Interviewer: What is the target, and where does the antibody sit?

Designer: It is a BrnT family toxin from Sphingobium fuliginis. The antibody Fv covers several strands, flanking helices and a loop of charged and aromatic residues. Every structure and binding outcome here comes from computation rather than measurement.

Interviewer: The target sequence is: MEVESDPAKDATNIAKHGVSLQAAERFDWDTALVVEDDRFDYGEMRFYAVGYIGDRLHTLIYADGSHEDAVRAISLWPSTRAEVKRYEA

The starting antibody is: VH: QVQLVESGGGVVQPGRSLRLSCAASGFTFSDYGMHWVRQAPGKGLEWVAVMWFDESKKDYVDSVKGRFTISRDNSKNTLYLQMNRLRAEDTAVYYCARASGGSDDDDDYDKDYGMDVWGQGTTVTVSS VL: DIQMTQSPSSLSASVGDRVTITCRASQGIFVFLGWYQQKPGKAPKRLIYATDELESGVPSRFSGSGSGTEFTLTISSVQPEDFVTYYCLQGRGRPWTFGGGTKVEIK

Backbone model:
Amino acid sequence: MEVESDPAKDATNIAKHGVSLQAAERFDWDTALVVEDDRFDYGEMRFYAVGYIGDRLHTLIYADGSHEDAVRAISLWPSTRAEVKRYEA
Amino acid sequence: QVQLVESGGGVVQPGRSLRLSCAASGFTFSDYGMHWVRQAPGKGLEWVAVMWFDESKKDYVDSVKGRFTISRDNSKNTLYLQMNRLRAEDTAVYYCARASGGSDDDDDYDKDYGMDVWGQGTTVTVSS
Amino acid sequence: DIQMTQSPSSLSASVGDRVTITCRASQGIFVFLGWYQQKPGKAPKRLIYATDELESGVPSRFSGSGSGTEFTLTISSVQPEDFVTYYCLQGRGRPWTFGGGTKVEIK
């Protein structure tokens, strides 16, 4: 899975969450919990995913990338307690 | 200080119109989506409408579709609710509220979602 | 539409009691649940977002838990100012829907 990202959003994500969007290239899609993100009318389908990067759960907001083997990473943060609990439920 | 102040409420007869305003201050208004929420006397909270920072994107609860129009003027930091063909069941305190999570990128929401700042409300009474 | 069933609609408690309020969603809302407090004659105030994230300035006696379809607000030791009404709000999708509210009354 190729990860695409906007450099300006990556800079904001690092400042806000301490994580580069490029870390999503190591996201474990096979065990991820994925739900559709309907919180806002984005004009596109977006997804809210909880999955491992290394040994720590992270939450990734993503959309379809420019081609079928790519995703566009929008936001990424170390998962919250509620997200971890939901993943482990 | 982040603040929202509603105005324009009043007593009107059924079938009439009112326009509510919500003046925003203390934040970059154009970066945020905005909600209207109402509360009928003695009742719970009901979401009414949303306008995103992209002014073309808006939505309404079914009971007001076709009668209410949400709009905003980013140059005046003001949200509006035009209420036409008012009915007795529209009687409520109307609150404006800021959508949280819109402060970074225009369309980039993360874990902070909801209505983080509320105005004091303005009362609309629809009665004969 | 996502229906939020909040229970109980009212409860009585004494100062110092542990109070628990429940919201149940008609379909999965993941963690997209907030809790709001409303004092009489005042606007709602957000207490908790994203299920268990405490808003700045909210006392630590308030906590949230749950996921999927069932969520709780807990007040570990209720104080005199807490005898007011509470609402949950689902943030999963439109239309955004509140629970019916829970009035916490002094016993």

HC and LC mark its heavy and light chains, each numbered sequentially.

The first round puts asparagine in place of LC Phe30, leucine in place of LC Arg92 and asparagine in place of LC Gly93. Phe30 touches target Leu33, Tyr48 and Arg86; Arg92 bonds to target Glu36 and Asp38, which Gly93 grazes. How well does this variant bind?

Designer: Probably less well, so the start remains our reference, the best design so far. Leu92 and Asn93 find contacts around target Asp38, but Asn30 loses target Leu33. Removing a ring and a charge may both matter.

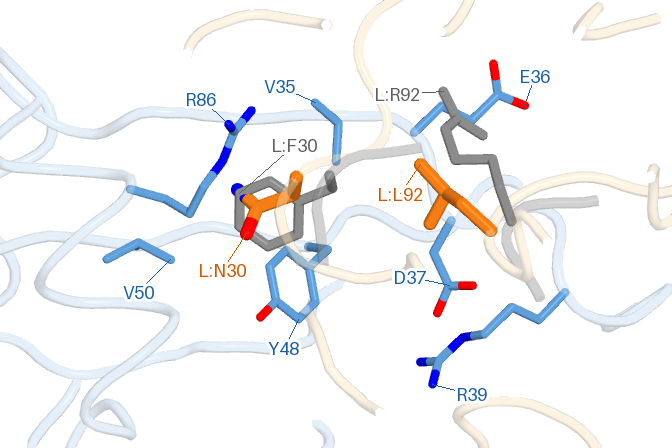
Asparagine in place of LC Phe30 and leucine in place of LC Arg92, old side chains gray and new orange, with target Val35, Glu36 and Tyr48 in blue. Only one of the repeated predictions is pictured each time, with dashes for its possible hydrogen bonds; a bond that most other predictions lack is treated as absent in the text.

Interviewer: Is glutamine in place of LC Glu53, which brushes target Thr80, expected to keep, gain or lose binding?

Designer: Likely to gain, and it becomes the reference. Gln53 still only brushes Thr80, while HC Asp108 gains a salt bridge to target Lys16. The local contacts don't explain the improvement.

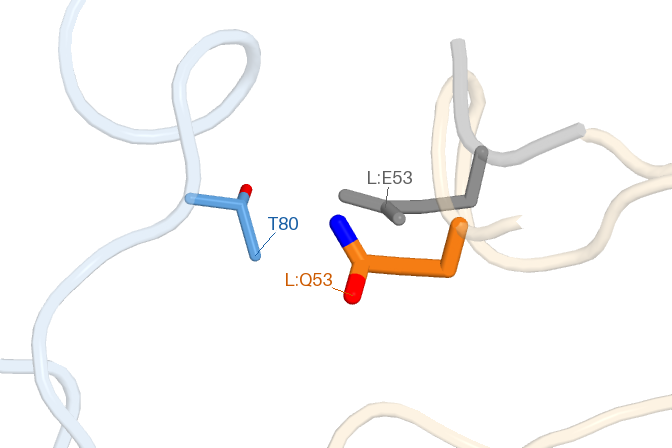
Glutamine in place of LC Glu53, beside target Thr80.

Interviewer: Take tryptophan in place of LC Phe32, which lies against target Arg39 and Tyr48, and lysine in place of LC Arg92, which bonds to target Glu36's backbone. Will binding be worse?

Designer: No, it is predicted to be about equal, so the reference stays. Trp32 adds target Val35, while Lys92 loses the hydrogen bond. The effects may cancel.

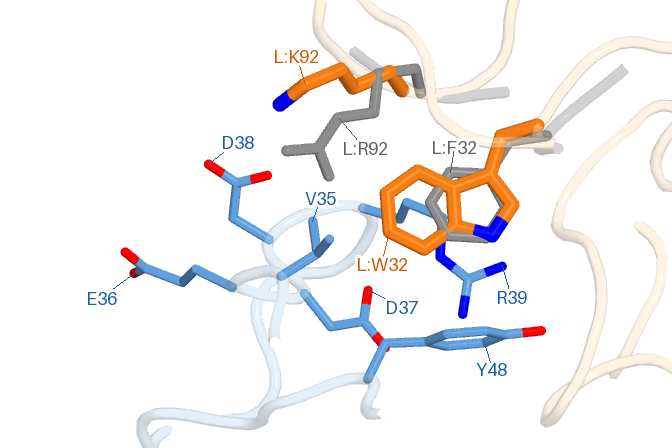
Tryptophan in place of LC Phe32 and lysine in place of LC Arg92, near target Val35, Glu36 and Arg39.

Interviewer: Now methionine in place of both HC Ser100 and HC Tyr109, and phenylalanine in place of LC Asp52. The originals respectively graze target Phe40, touch target Tyr42 and bond to target Ala82's backbone. What is the impact?

Designer: Strongly negative, most likely, and none is kept. No reliable bound arrangement emerges, so contacts cannot assign blame.

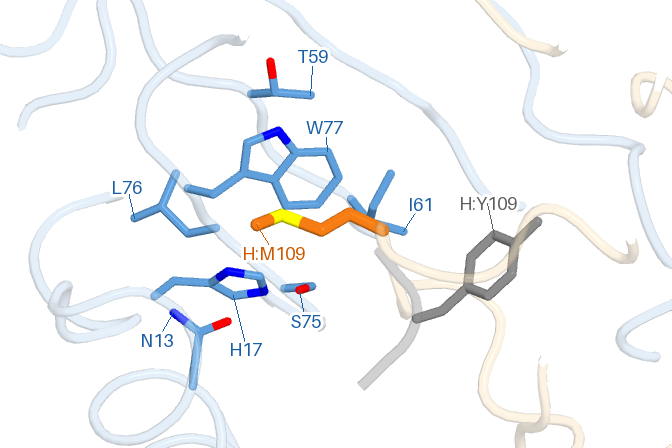
Methionine in place of HC Tyr109, overlaid on the earlier pose near target Ile61 and Trp77.

Interviewer: Next are aspartate in place of HC Gly101, phenylalanine in place of HC Asp106 and asparagine in place of HC Tyr109. Gly101 has no stable partner, Asp106 pairs with target Lys16, and Tyr109 touches target Tyr42. Is binding better?

Designer: Not better; the prediction is about unchanged, and the reference stands. Asp101 and Asn109 make no lasting contact, but Phe106 meets target Phe40 and Tyr42, perhaps standing in for the lost ring.

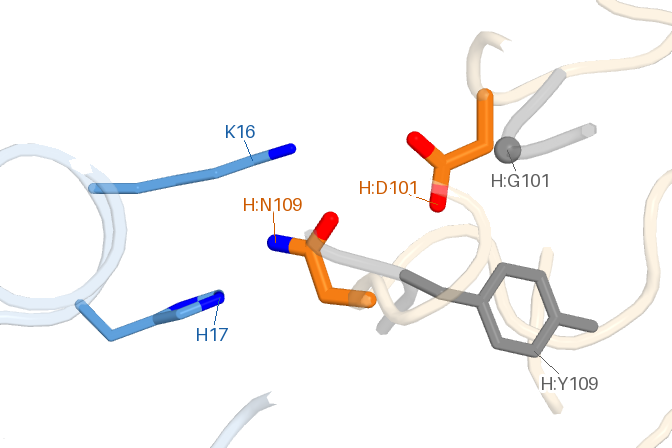
Asparagine in place of HC Tyr109 and aspartate in place of HC Gly101, with target Lys16 and His17 and the old binder overlaid on the new pose.

Interviewer: Does valine in place of LC Ala50, which skims target Ala82, make a better or worse binder?

Designer: A worse one, by prediction, so alanine stays. Valine gains no contact, and distant HC salt bridges shift. Its branched side chain may fit poorly, but the cause is unclear.

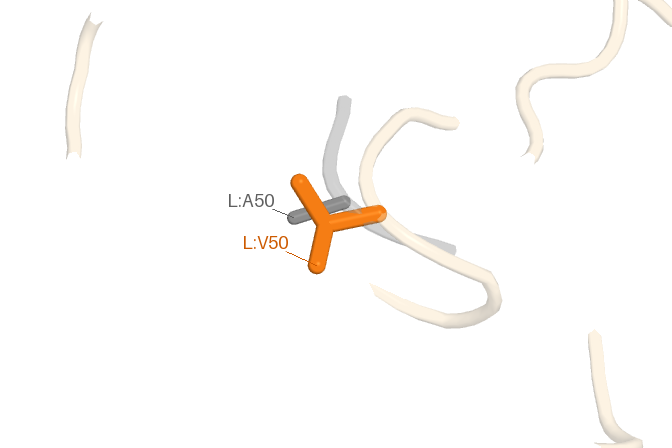
Valine in place of LC Ala50, with no target residue near enough to show.

Interviewer: Consider glutamate in place of HC Asp107 and arginine in place of HC Asp110. Asp107 makes only glancing contacts; Asp110 pairs with target Lys16, hydrogen-bonds to target His17 and Arg39, and touches target Trp77. How well does this bind?

Designer: Probably better than before, and both enter the reference. Arg110 keeps only Trp77, Glu107 reaches target Thr12, and HC Tyr109 gains target Lys9 and Ser75. The loop may settle more favorably, with arginine's flat end suiting tryptophan, though neither substitution is isolated.

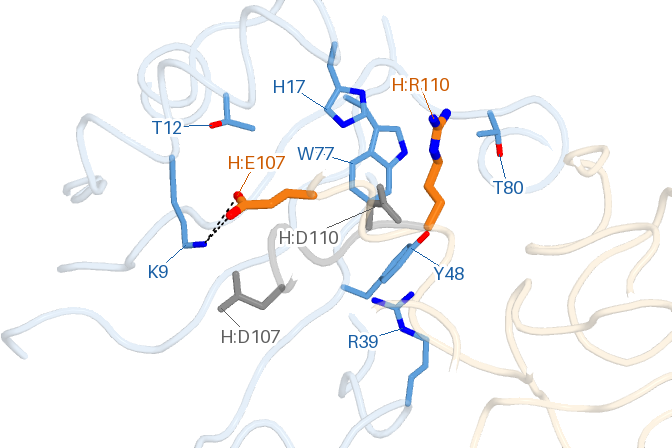
Arginine in place of HC Asp110 and glutamate in place of HC Asp107, near target Thr12 and Trp77, with the old binder overlaid on the new pose.

Interviewer: With glutamine in place of LC Gly91, which hardly reaches target Arg39, is binding kept, gained or lost?

Designer: Likely kept, and the reference is unchanged. Glutamine also just grazes Arg39, apparently adding little.

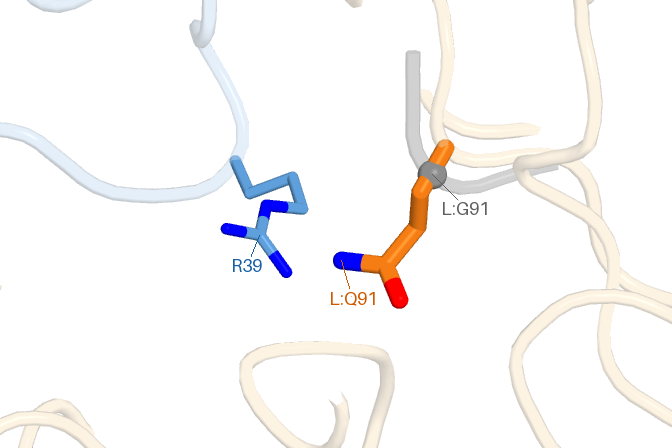
Glutamine in place of LC Gly91, beside target Arg39.

Interviewer: That substitution returns with phenylalanine in place of HC Gly33, which has no stable contact, and asparagine in place of HC Asp112, which hydrogen-bonds to target Tyr42. Will this bind worse?

Designer: No, it is expected to bind better, and all three join the reference. Phe33 rests against target Phe40, HC Trp52 bonds to target Asp41's backbone, and HC Tyr109 bonds to target Asp37. Asn112 and Gln91 merely brush target Arg39. Aromatic packing is a plausible reason, though the credit cannot be divided.

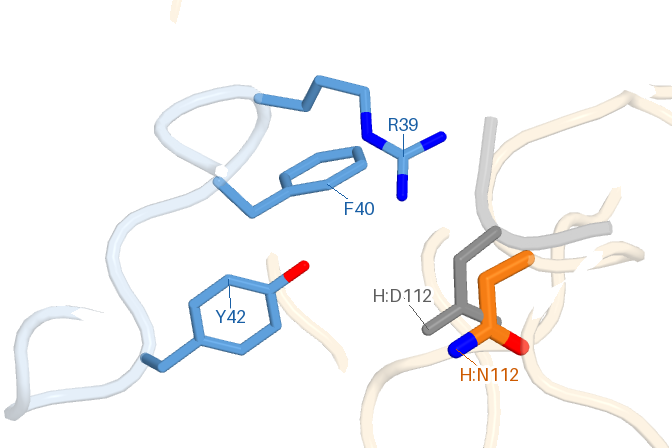
Asparagine in place of HC Asp112, near target Arg39, Phe40 and Tyr42.

Interviewer: HC Tyr113 lies against target Arg39, Phe40 and Tyr42, hydrogen-bonding to the last. How would you describe the impact of phenylalanine in its place?

Designer: Negligible, most likely, so tyrosine stays. Phenylalanine keeps all three packing partners without the hydrogen bond, suggesting the hydroxyl is dispensable.

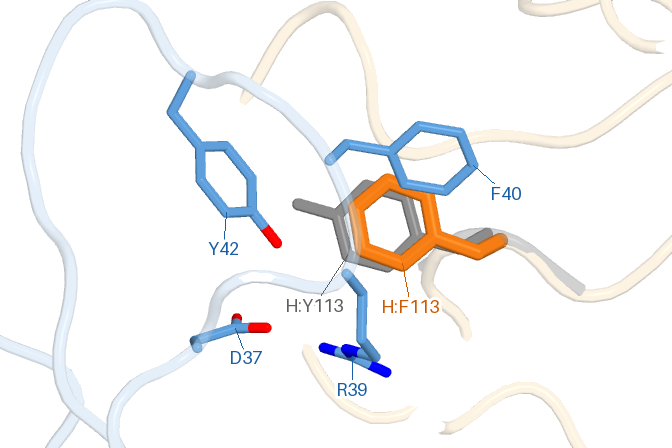
Phenylalanine in place of HC Tyr113, near target Arg39, Phe40 and Tyr42.

Interviewer: What about histidine in place of that same HC Tyr113, with proline in place of LC Val31, which touches target Ala82 and Glu83? Is binding better?

Designer: No, it is predicted to be far worse, and both are dropped. His113 hydrogen-bonds to target Arg39 but loses the packing, and Pro31 touches target Tyr48 instead of the helix. Either the smaller, polar ring or proline's constrained backbone could be responsible.

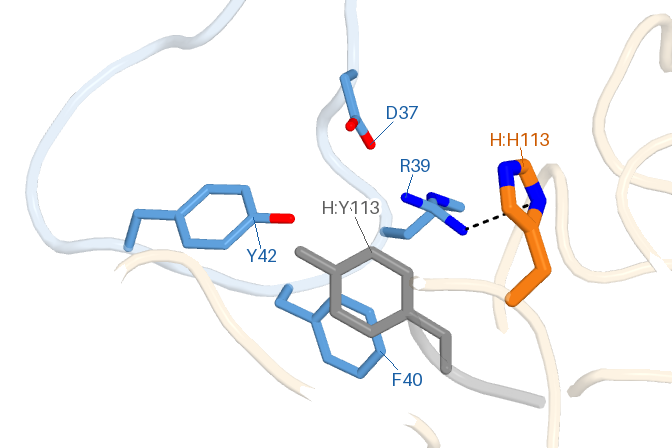
Histidine in place of HC Tyr113, near target Arg39, Phe40 and Tyr42.

Interviewer: This round puts glycine in place of HC Phe33, aspartate in place of HC Glu107 and tyrosine in place of LC Phe30. Phe33 touches target Phe40, Glu107's backbone bonds to target Lys16, and Phe30 covers target Val35, Tyr48, Val50 and Arg86. A better or worse binder?

Designer: A worse one, as modelled; the reference holds. Gly33 loses Phe40, Asp107 loses its bond, and Tyr30 trades Tyr48 and Val50 for target Leu33. Any of these losses could contribute.

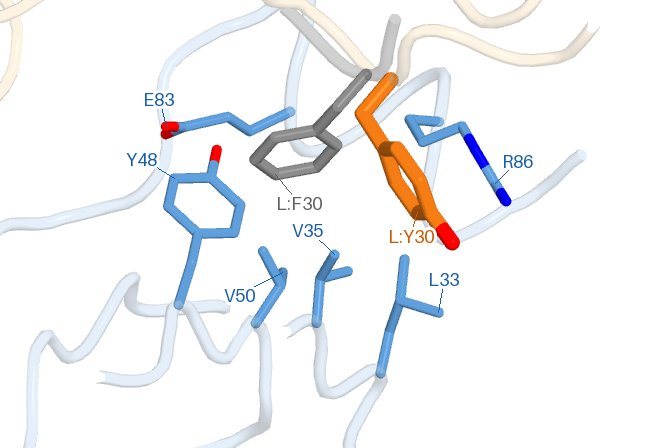
Tyrosine in place of LC Phe30, near target Leu33, Val35, Tyr48 and Val50.

Interviewer: Now valine in place of LC Phe30, on that same patch, and tyrosine in place of LC Gln53, which skims target Thr80. How well does it bind?

Designer: Probably less well, so neither is kept. Tyr53 settles against Thr80, but Val30 loses target Val35 and Val50. Valine seems too short to span the patch.

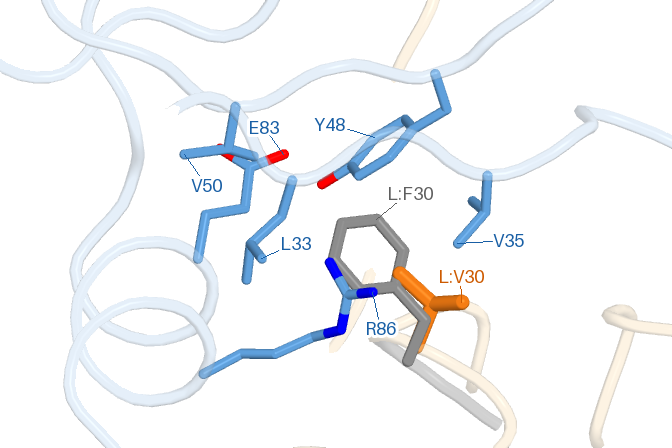
Valine in place of LC Phe30, near target Val35, Tyr48 and Val50.

Interviewer: HC Tyr109 now hydrogen-bonds to target Asp37 and Tyr42 and nestles among target Tyr48, Ile61 and Trp77. With serine in its place, is binding kept, gained or lost?

Designer: A large loss is likely, so tyrosine remains. Serine bonds to target Arg39 and Ser75 but keeps only Trp77 of the old partners. Asparagine was tolerated earlier, but alongside HC Phe106 and before tyrosine occupied this pocket. Filling it now appears important.

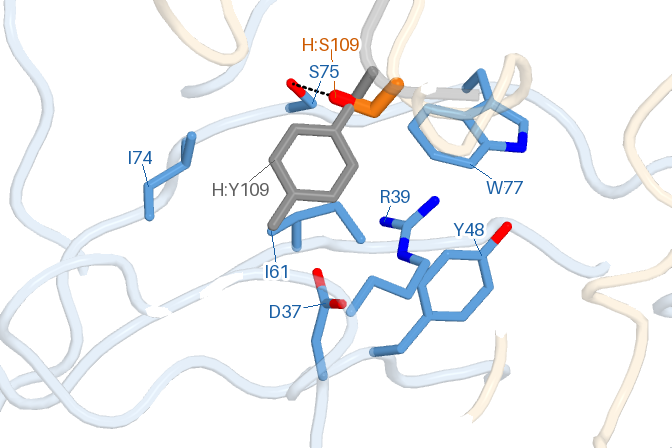
Serine in place of HC Tyr109, near target Asp37, Tyr48, Ile61 and Trp77.

Interviewer: Take glutamate in place of HC Tyr113, against target Arg39, Phe40 and Tyr42, and glutamine in place of LC Asp52, which touches and hydrogen-bonds to target Ala82. Will it bind worse?

Designer: Yes, far worse by prediction, and neither is adopted. Glu113 forms a salt bridge with Arg39 but abandons both aromatics, while Gln52 bonds to the backbone of target Arg81 and Ala82. A charge pair probably cannot replace the ring's packing, although Gln52 may share the blame.

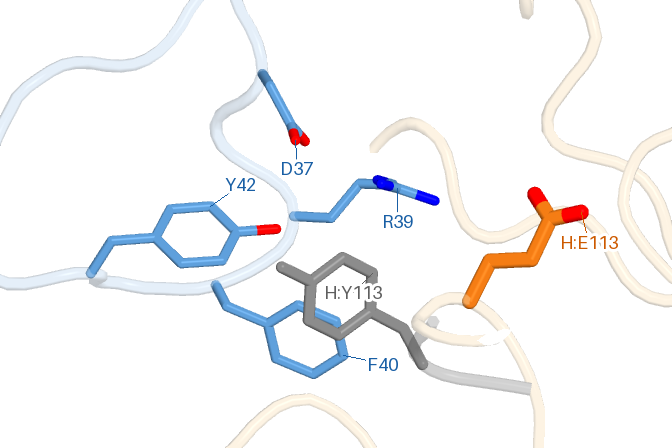
Glutamate in place of HC Tyr113, near target Arg39, Phe40 and Tyr42.

Interviewer: Which design is best overall?

Designer: The one from round nine, predicted to bind far better than the start. It carries HC Phe33, Glu107, Arg110 and Asn112, with LC Gln53 and Gln91.

Its sequence is: VH: QVQLVESGGGVVQPGRSLRLSCAASGFTFSDYFMHWVRQAPGKGLEWVAVMWFDESKKDYVDSVKGRFTISRDNSKNTLYLQMNRLRAEDTAVYYCARASGGSDDDEDYRKNYGMDVWGQGTTVTVSS VL: DIQMTQSPSSLSASVGDRVTITCRASQGIFVFLGWYQQKPGKAPKRLIYATDQLESGVPSRFSGSGSGTEFTLTISSVQPEDFVTYYCLQQRGRPWTFGGGTKVEIK

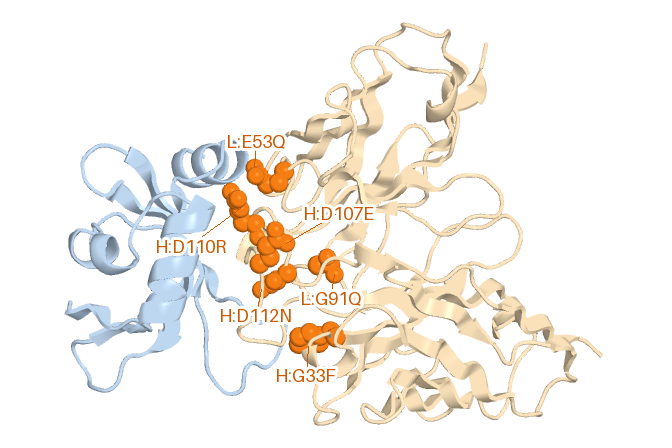
The final complex, target pale blue and binder pale orange, with side chains that differ from the start as orange spheres.

Interviewer: What does this target want from a binder?

Designer: The predictions favor aromatic packing: tyrosine at HC 109 among target Tyr48, Ile61 and Trp77, tyrosine or phenylalanine at HC 113 against target Arg39, Phe40 and Tyr42, and phenylalanine at LC 30 across target Val35 and Val50. The favored design also surrounds target Phe40 with HC Phe33, HC Trp52 and LC Trp96, and sets HC Arg110 against target Trp77. HC Lys57 and LC Arg92 supply positive charges for target Asp41 and Asp38.

They disfavor serine at HC 109 and valine at LC 50. Less certainly, because the substitutions come in groups, they argue against histidine or glutamate at HC 113, replacing LC Phe30, or disturbing LC Val31 and Asp52 beside target Ala82.